# Interface mutations in a minibinder against a Flavobacteriales DUF6705 protein

The target was a DUF6705 domain-containing protein from Flavobacteriales.

Target sequence: MLITIVSLSCKGQTNIIDIADRCNHLPLERNNGSTYMKDISNVYAPYVGTWKWSSGNKEMTLVLIKQTKFHYTQHTHNYYEDRLVGYYIYKENGVVLADTSGDNLQDDVGIAVSFDISCDSTVDTGFFVDRKKEKVISVVLEILSPTQMKFKGKIDQHSSYVSPTKPRTLYTGSTFPLDMVFTKQ

Starting binder sequence: MDMLVEIFMAVISETEDPEIKKELLDILEKYEKNPSESTRKEILKAILKVKGLKSEREIYKTFDDFKRKKFIYKYRELKTIRQFIDFERRELK

The two are predicted to dock like this:
Amino acid sequence: MLITIVSLSCKGQTNIIDIADRCNHLPLERNNGSTYMKDISNVYAPYVGTWKWSSGNKEMTLVLIKQTKFHYTQHTHNYYEDRLVGYYIYKENGVVLADTSGDNLQDDVGIAVSFDISCDSTVDTGFFVDRKKEKVISVVLEILSPTQMKFKGKIDQHSSYVSPTKPRTLYTGSTFPLDMVFTKQ
Amino acid sequence: MDMLVEIFMAVISETEDPEIKKELLDILEKYEKNPSESTRKEILKAILKVKGLKSEREIYKTFDDFKRKKFIYKYRELKTIRQFIDFERRELK
């Protein structure tokens, strides 16, 4: 009986946009519950994987994962997108100083690592969170070769967390280095 | 919430000059107390002036989803426009 199946059509997506082209589509037109910003051009592929950096007694592992068709619904947003998310583990002298591997990567804003592709094809952060220092770090990634990726972070006066019950934290540093070249594992 | 107002809150959060920030918070408070086309137009004019932009369309091009996600994450513990205003005024002192 094919008649019953036809009546169950999905109404979730009526507009698919290549995420690399999102700047040619106004945010007001995309935030409608039926737009899917899809990585059609596969621009995230070079970044996906396990990346490791070390220097002296310091070591950082960064795991990047392409998440497909995430429904983003915070504040004035209502759309689906492919996104580059993940987690990191930072160590000094073998001691774990920060570890975000327990994050629920299906969360909207409760994750520490999320990257987007910008209009100039730069892959930079929505979130790269230093939880110990309570900062949201601006990070730019650059693929240098199939096995090397440059990580450049910035901290400024607007990086600190906001809390209704305590003063803004003005830490001047970060838990991990802001300039790293990662090797793909 | 209105996307223009969300963008205005993000603009306020990044405004360094305390006198300008105070003026912007006063404009936001007028909207918070009386959401209307008139108070929305004041917000629009304030954003255009502070950011050196010419139109509302330019605002939406400049403040894409990427910039708004960062603001939302940092301010996730503030649930209302009133809480945002009270926080930012406290931090100006």
């Amino acid at each position: 009986m094919l008649i019953t199946i036809v009546s169950l059509s999905c109404k979730g997506q009526t507009n698919i946009i290549d995420i690399a082209d999102r700047c040619n589509h106004l945010p007001l037109e995309r935030n409608n519950g039926s737009t899917y910003m899809k990585d059609i051009s596969n621009v995230y592929a070079p970044y996906v994987g396990t990346w490791k950096w070390s220097s002296g007694n310091k070591e950082m592992t960064l795991v990047l994962i392409k998440q497909t068709k995430f429904h983003y619904t915070q504040h004035t947003h209502n759309y689906y997108e492919d996104r580059l998310v993940g987690y990191y583990i930072y160590k000094e002298n073998g001691v774990v100083l920060a570890d975000t591997s327990g994050d629920n990567l299906q969360d909207d804003v409760g994750i520490a690592v999320s990257f987007d592709i910008s209009c100039d094809s730069t892959v930079d952060t929505g979130f790269f969170v230093d939880r110990k220092k309570e900062k949201v770090i601006s990070v730019v990634l650059e693929i240098l070769s199939p096995t090397q990726m440059k990580f450049k972070g910035k901290i400024d006066q607007h990086s600190s967390y906001v809390s209704p019950t305590k003063p803004r934290t003005l830490y001047t540093g970060s838990t991990f280095p802001l300039d790293m070249v990662f090797t793909k594992q | 919430m209105d996307m223009l107002v969300e963008i205005f809150m993000a603009v306020i959060s990044e405004t360094e000059d305390p006198e300008i920030k105070k003026e912007l918070l006063d404009i936001l408070e007028k909207y918070e107390k009386n959401p209307s086309e008139s108070t929305r137009k004041e917000i629009l004019k304030a954003i255009l002036k502070v950011k050196g932009l010419k139109s509302e369309r330019e605002i939406y091009k400049t403040f894409d989803d990427f910039k708004r996600k960062k603001f939302i994450y940092k301010y996730r513990e503030l649930k209302t426009i009133r809480q945002f205003i009270d926080f930012e005024r406290r931090e100006l002192k």

Every structure and effect described here came from computational prediction of the interface rather than from measurement.

## The helices and the loop before helix 6

In the first trial, the binder mutations L78E and R90Q sharply decreased predicted affinity. L78, in the loop before helix 6, had rested against target V162 and P164, while R90, in helix 6, had hydrogen-bonded to the target backbone at S163, P164 and K166. The variant could not be placed reliably on the target. A charge beside nonpolar residues or the loss of arginine's reach could have been responsible, and the starting design remained the baseline.

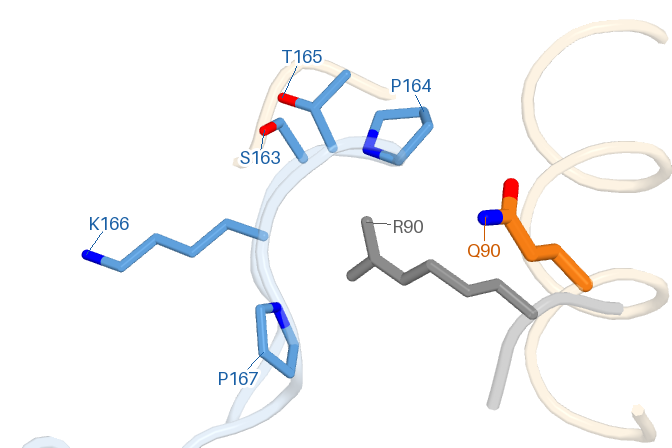
Binder mutation R90Q beside target residues S163 to P167, with the old side chain in gray, the new one in orange and the target's residues in blue. Each close-up shows one of several predicted models, with close polar atoms joined by dashes; some don't hold up in repeat predictions, and the text doesn't count them.

In the S13T and R68L variant, the binder's modelled hold on the target was essentially unchanged. Serine and threonine at position 13, in helix 1, both only grazed target H158. R68, in helix 5, had hydrogen-bonded to target T76 and leaned on H77, whereas leucine merely brushed H77. Binder M3, E6 and Y73 also lost packing against target N31, T76 and Y161, respectively. These contacts appeared dispensable here, but neither mutation was kept.

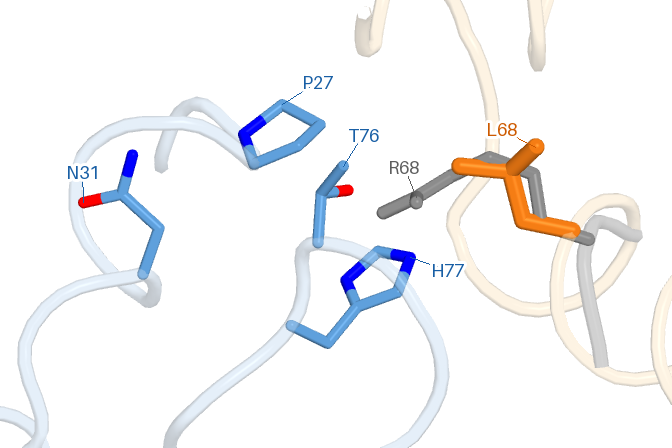
Binder mutation R68L with target P27, N31, T76 and H77.

Relative to the baseline, D2E with R57I did not appreciably alter the predicted association. Either acid at binder position 2, in the N-terminal loop, made only glancing contact with target T76. In helix 4, isoleucine lay against target L26 as arginine had, suggesting that this contact needed an aliphatic surface more than a charge. The baseline stood.

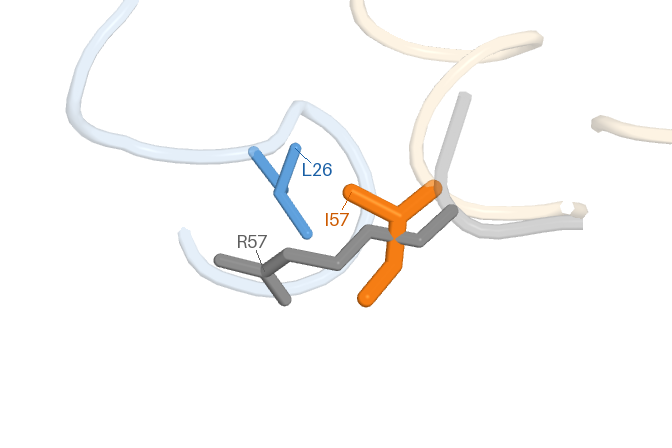
Binder mutation R57I beside target L26.

The M3K and E88D variant was predicted to bind far more weakly than the baseline and was discarded. M3, in helix 1, had nestled among target P27, L28, N31 and T76, and E88, in helix 6, had formed a salt bridge with target R168. No dependable arrangement of the new complex emerged. Lysine may have brought an unwelcome charge to a partly nonpolar site, or aspartate may have been too short for the salt bridge.

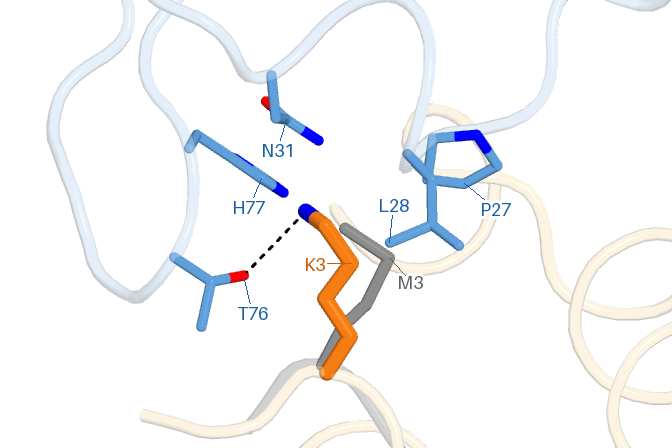
Binder mutation M3K with target P27, L28, N31, T76 and H77.

When F66V and L78E were modelled together, they came out behind the baseline and were not retained. F66, in helix 5, had covered target D124, T125 and G126, whereas the smaller valine met D116 instead. Glutamate at binder position 78 still lay against target V162 and P164, plausibly a poor setting for a carboxylate. Target R168 lost its hydrogen bond from binder Y75, although it was also relieved of the nearby like charge of binder K21. L78E had now appeared in two weaker predictions, though never alone.

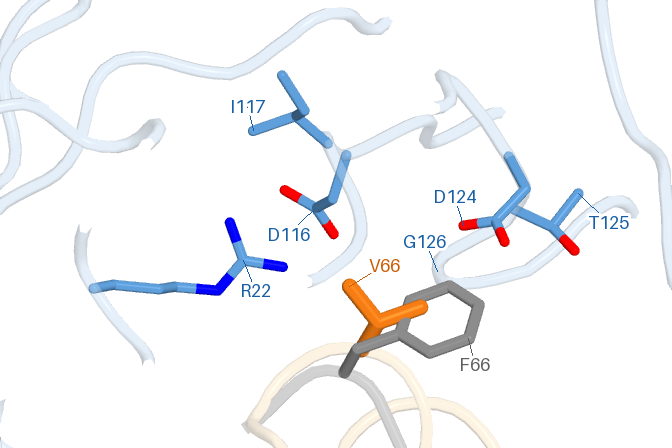
Binder mutation F66V with target D116, D124, T125 and G126.

With M3R and R90E, expected affinity decreased, and the baseline again stood. The binder's position became too uncertain to show what replaced the packing of M3 around target P27 and L28, or the hydrogen bonds from R90 to the target backbone. Glutamate cannot donate hydrogen bonds as arginine does, and binder position 3 had again received a positive charge, so either mutation could have contributed.

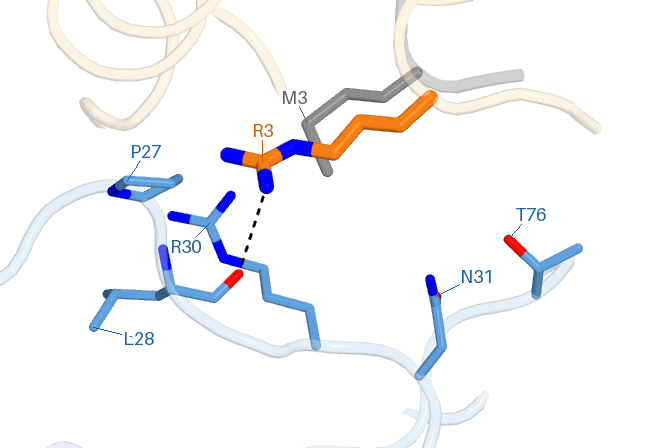
Binder mutation M3R with target P27, L28, R30, N31 and T76.

In the E16S and K61L variant, the computed hold on the target was about the same. Serine at position 16, in the loop after helix 1, preserved the hydrogen bond to target Q157 but gave up glutamate's packing against it. Leucine at position 61, in helix 4, took over lysine's contact with target L26. The main interactions thus seemed to require neither charge, and the pair was not carried forward.

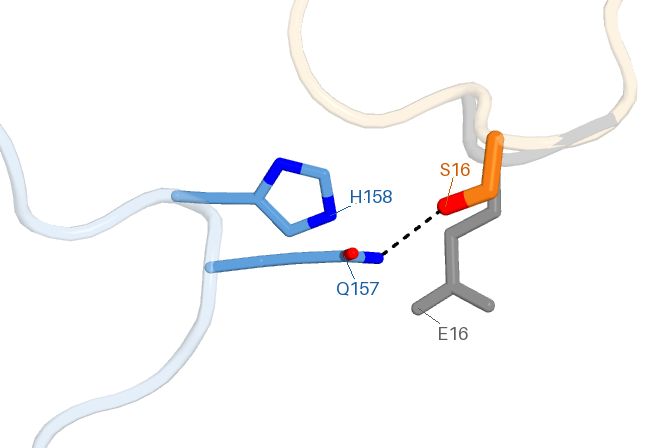
Binder mutation E16S beside target Q157 and H158.

## Helix 5 and the target loop around V162

Relative to the baseline, F66N with K74I strengthened the predicted association, and this variant became the new baseline. Both positions lay in helix 5. Asparagine stayed against target T125 and hydrogen-bonded to D124, offering a polar partner where phenylalanine had offered only a ring. Isoleucine gave up lysine's hydrogen bond to the backbone of target H158, but kept the contact with V136 and the main-chain hydrogen bond to V162, and added packing against S159, Y161 and V162.

Binder E6 and Y73 also gained hydrogen bonds to the target backbone at T76 and V109, respectively. A better polar match at position 66 and fuller nonpolar packing at position 74 were both plausible causes, which the trial could not separate.

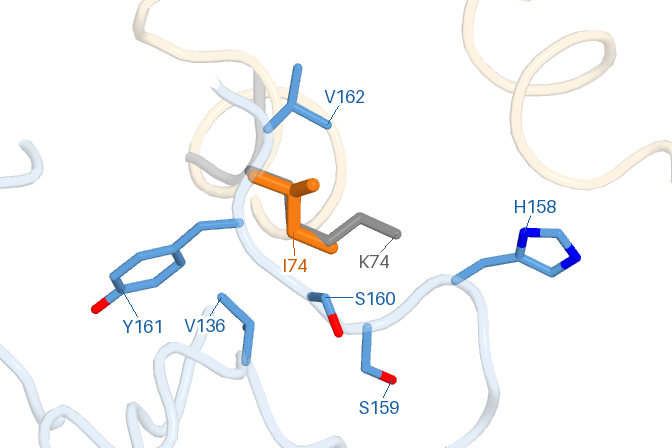
Binder mutation K74I with target V136 and H158 to V162.

The I72V and Y75I variant was predicted to bind on par with the new baseline and was not kept. In helix 5, valine at position 72 retained contact with target H75 but no longer reached Q74. Isoleucine at position 75 lost tyrosine's hydrogen bond to target R168, stayed against V162 and additionally met target H75. Elsewhere, binder E6 lost its bond to the backbone of target T76, while gains included a hydrogen bond from binder K70 to target S159. These changes may have offset one another.

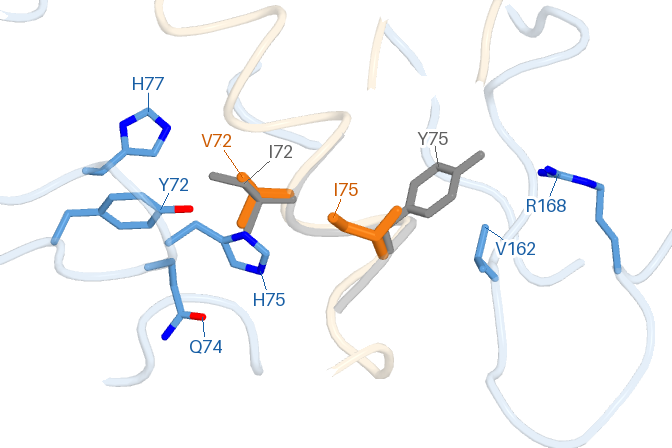
Binder mutations I72V and Y75I with target Q74, H75, V162 and R168.

When E16D and L78F were modelled, they came out ahead of the baseline, and both were carried forward. Aspartate hydrogen-bonded to target Q157 and H158, where glutamate had engaged only Q157. Phenylalanine kept leucine's contacts with target V162 and P164 and extended them to S163. Target Y161 exchanged its contact with binder Y73 for contacts with binder R76 and E77, including a hydrogen bond to the latter, and the recently gained backbone bonds from binder E6 and Y73 disappeared. Both mutations acted on the same target loop, suggesting that a closer fit to it outweighed those losses.

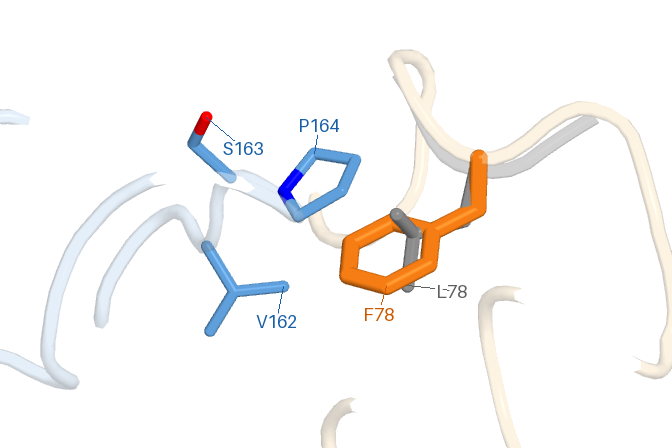
Binder mutation L78F beside target V162, S163 and P164.

## Helices 1 and 6 and the loop after helix 5

Under E6H and F87V, predicted binding was largely unaffected, and the baseline did not change. In helix 1, E6 had touched and hydrogen-bonded to target T76, whereas histidine lay against target H75. In helix 6, F87 had spanned target V162, S163 and R168, whereas valine met only P164. Binder E77 and R90 lost hydrogen bonds to target S163 and P164, respectively. Compensation may have come from a new salt bridge between binder K70 and target D156, and from the separation of binder K21 from target R168.

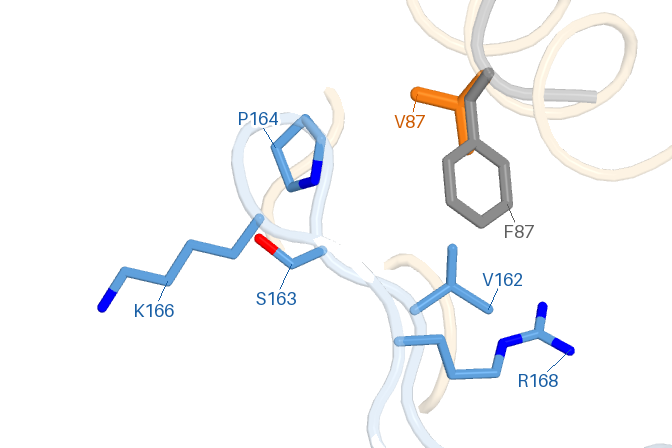
Binder mutation F87V with target V162, S163, P164, K166 and R168.

With M3Q and E77D, expected affinity increased, and both mutations entered the baseline. Glutamine left methionine's contacts with target P27, L28 and N31 and settled against T76. In the loop after helix 5, aspartate kept the hydrogen bond to target Y161 and the packing against Y161 and P164, but lost glutamate's bond to S163. Binder K69 gained contact with target F127.

These contacts did not readily explain the improvement. The trial did indicate that methionine was not required at binder position 3, so any harm from the earlier lysine and arginine more likely reflected their charge or length.

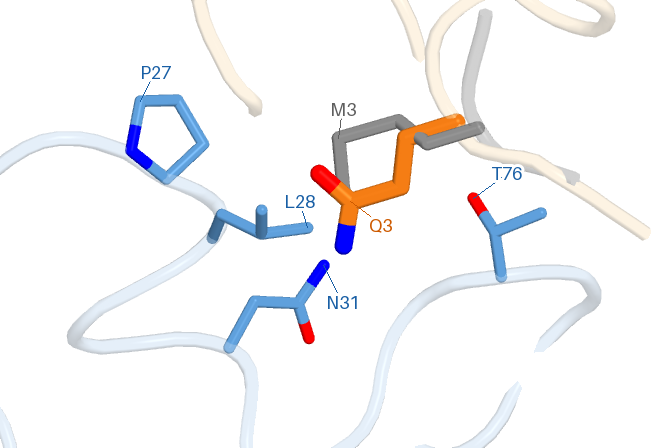
Binder mutation M3Q with target P27, L28, N31 and T76.

## Helix 5 and its adjoining loop, facing target T125 and V162

In the N66H and F78L variant, the binder's modelled hold was weaker, and neither mutation was kept. Histidine, like asparagine, lay against target T125 and hydrogen-bonded to it, now through the target's backbone. Restoring leucine at position 78 preserved contact with target V162 and P164 but gave up S163. Binder F87 also lost contact with target P164, while binder K70 gained a salt bridge to target D156. Thinner packing on the target loop was a possible cause, although a cost from histidine could not be excluded.

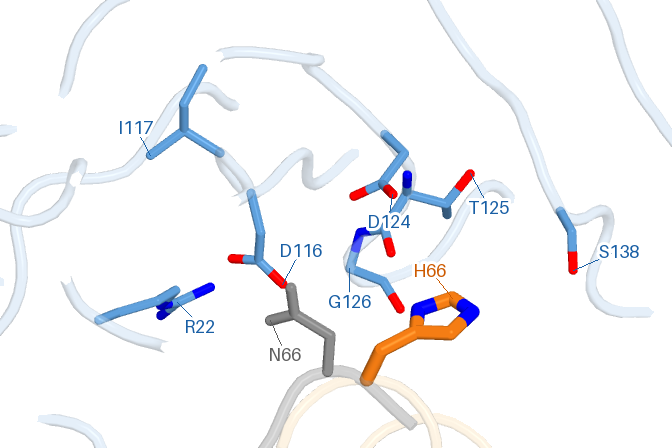
Binder mutation N66H with target D124, T125, G126 and S138.

Relative to the baseline, I74G with F78H greatly weakened the predicted association, and the pair was discarded. I74 had contacted target V136 and the stretch from S159 to V162, and F78 had continued that coverage to P164. The variant had no trustworthy placement on the target. Glycine removed a side chain and may have loosened helix 5, while histidine offered a smaller, more polar ring. Together they probably undermined the nonpolar surface facing the target loop.

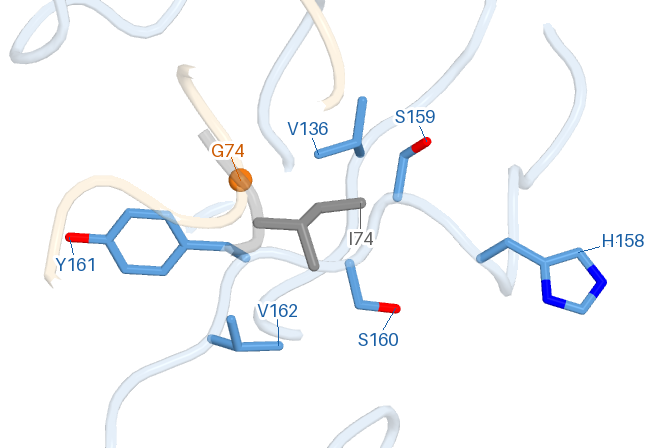
Binder mutation I74G with target V136 and H158 to V162.

The N66H and K69R variant was predicted to bind about as well as the baseline and was not adopted. Histidine lay against target T125 and S138, replacing asparagine's hydrogen bond to T125 with bonds to S138 and the backbone of G126. Arginine, also in helix 5, preserved lysine's salt bridges to target E81 and D116 and its contact with F127. It hydrogen-bonded to target Y72 but approached the like charge of R22. Elsewhere, binder K70 paired with target D156, binder D65 met target R22, and binder Y73 lost contact with target V109.

The tolerance of N66H here pointed toward F78L as the cause of the earlier decline, although K69R could have masked a cost.

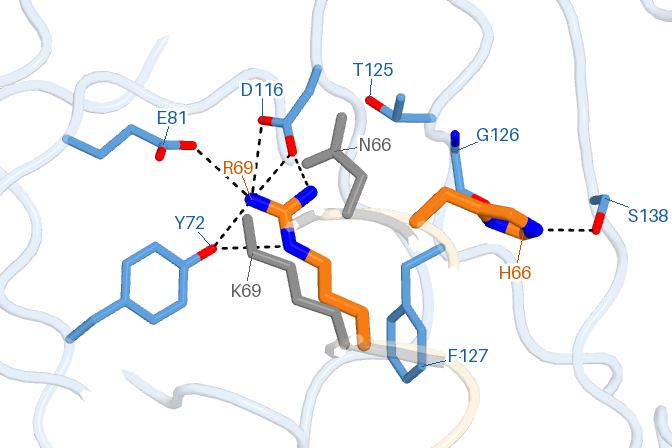
Binder mutations K69R and N66H with target Y72, E81, D116, T125, G126, F127 and S138.

## The interface as a whole

The best design was the baseline established in the twelfth trial, carrying M3Q, E16D, F66N, K74I, E77D and L78F. It was predicted to bind far better than the starting design, and its interface was modelled with confidence.

Final binder sequence: MDQLVEIFMAVISETDDPEIKKELLDILEKYEKNPSESTRKEILKAILKVKGLKSEREIYKTFDDNKRKKFIYIYRDFKTIRQFIDFERRELK

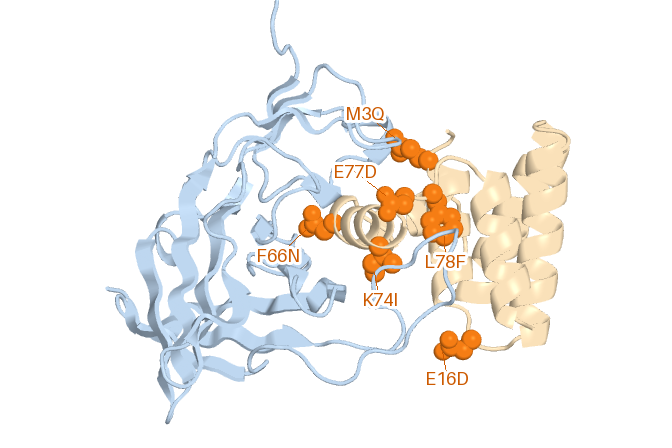
The whole final complex, with the target in pale blue, the binder in pale orange and the side chains that differ from the start as orange spheres.

Because mutations were always paired, preferences at single positions remained inferences. The predictions chiefly favored close coverage of the target loop from Q157 to R168. This meant a branched nonpolar residue at binder position 74, with its main chain bonded to target V162, and a nonpolar aromatic ring at 78. Short acidic side chains at binder positions 16 and 77 supplied hydrogen bonds to the same loop, while binder E88 and R90 engaged target R168 and the nearby backbone.

Beyond that loop, the predictions favored neutral polar side chains at binder positions 3 and 66, and accepted either lysine or arginine at 69 opposite target E81 and D116. Binder positions 2, 6, 13, 57, 61, 68, 72, 75 and 87 tolerated the substitutions tried, without evident gain. The changes to avoid, judging from the pairs with weaker predicted binding, were a positive charge at binder position 3, valine at 66, glycine at 74, a charged, polar or smaller residue at 78, a shorter acid at 88 and the loss of arginine at 90.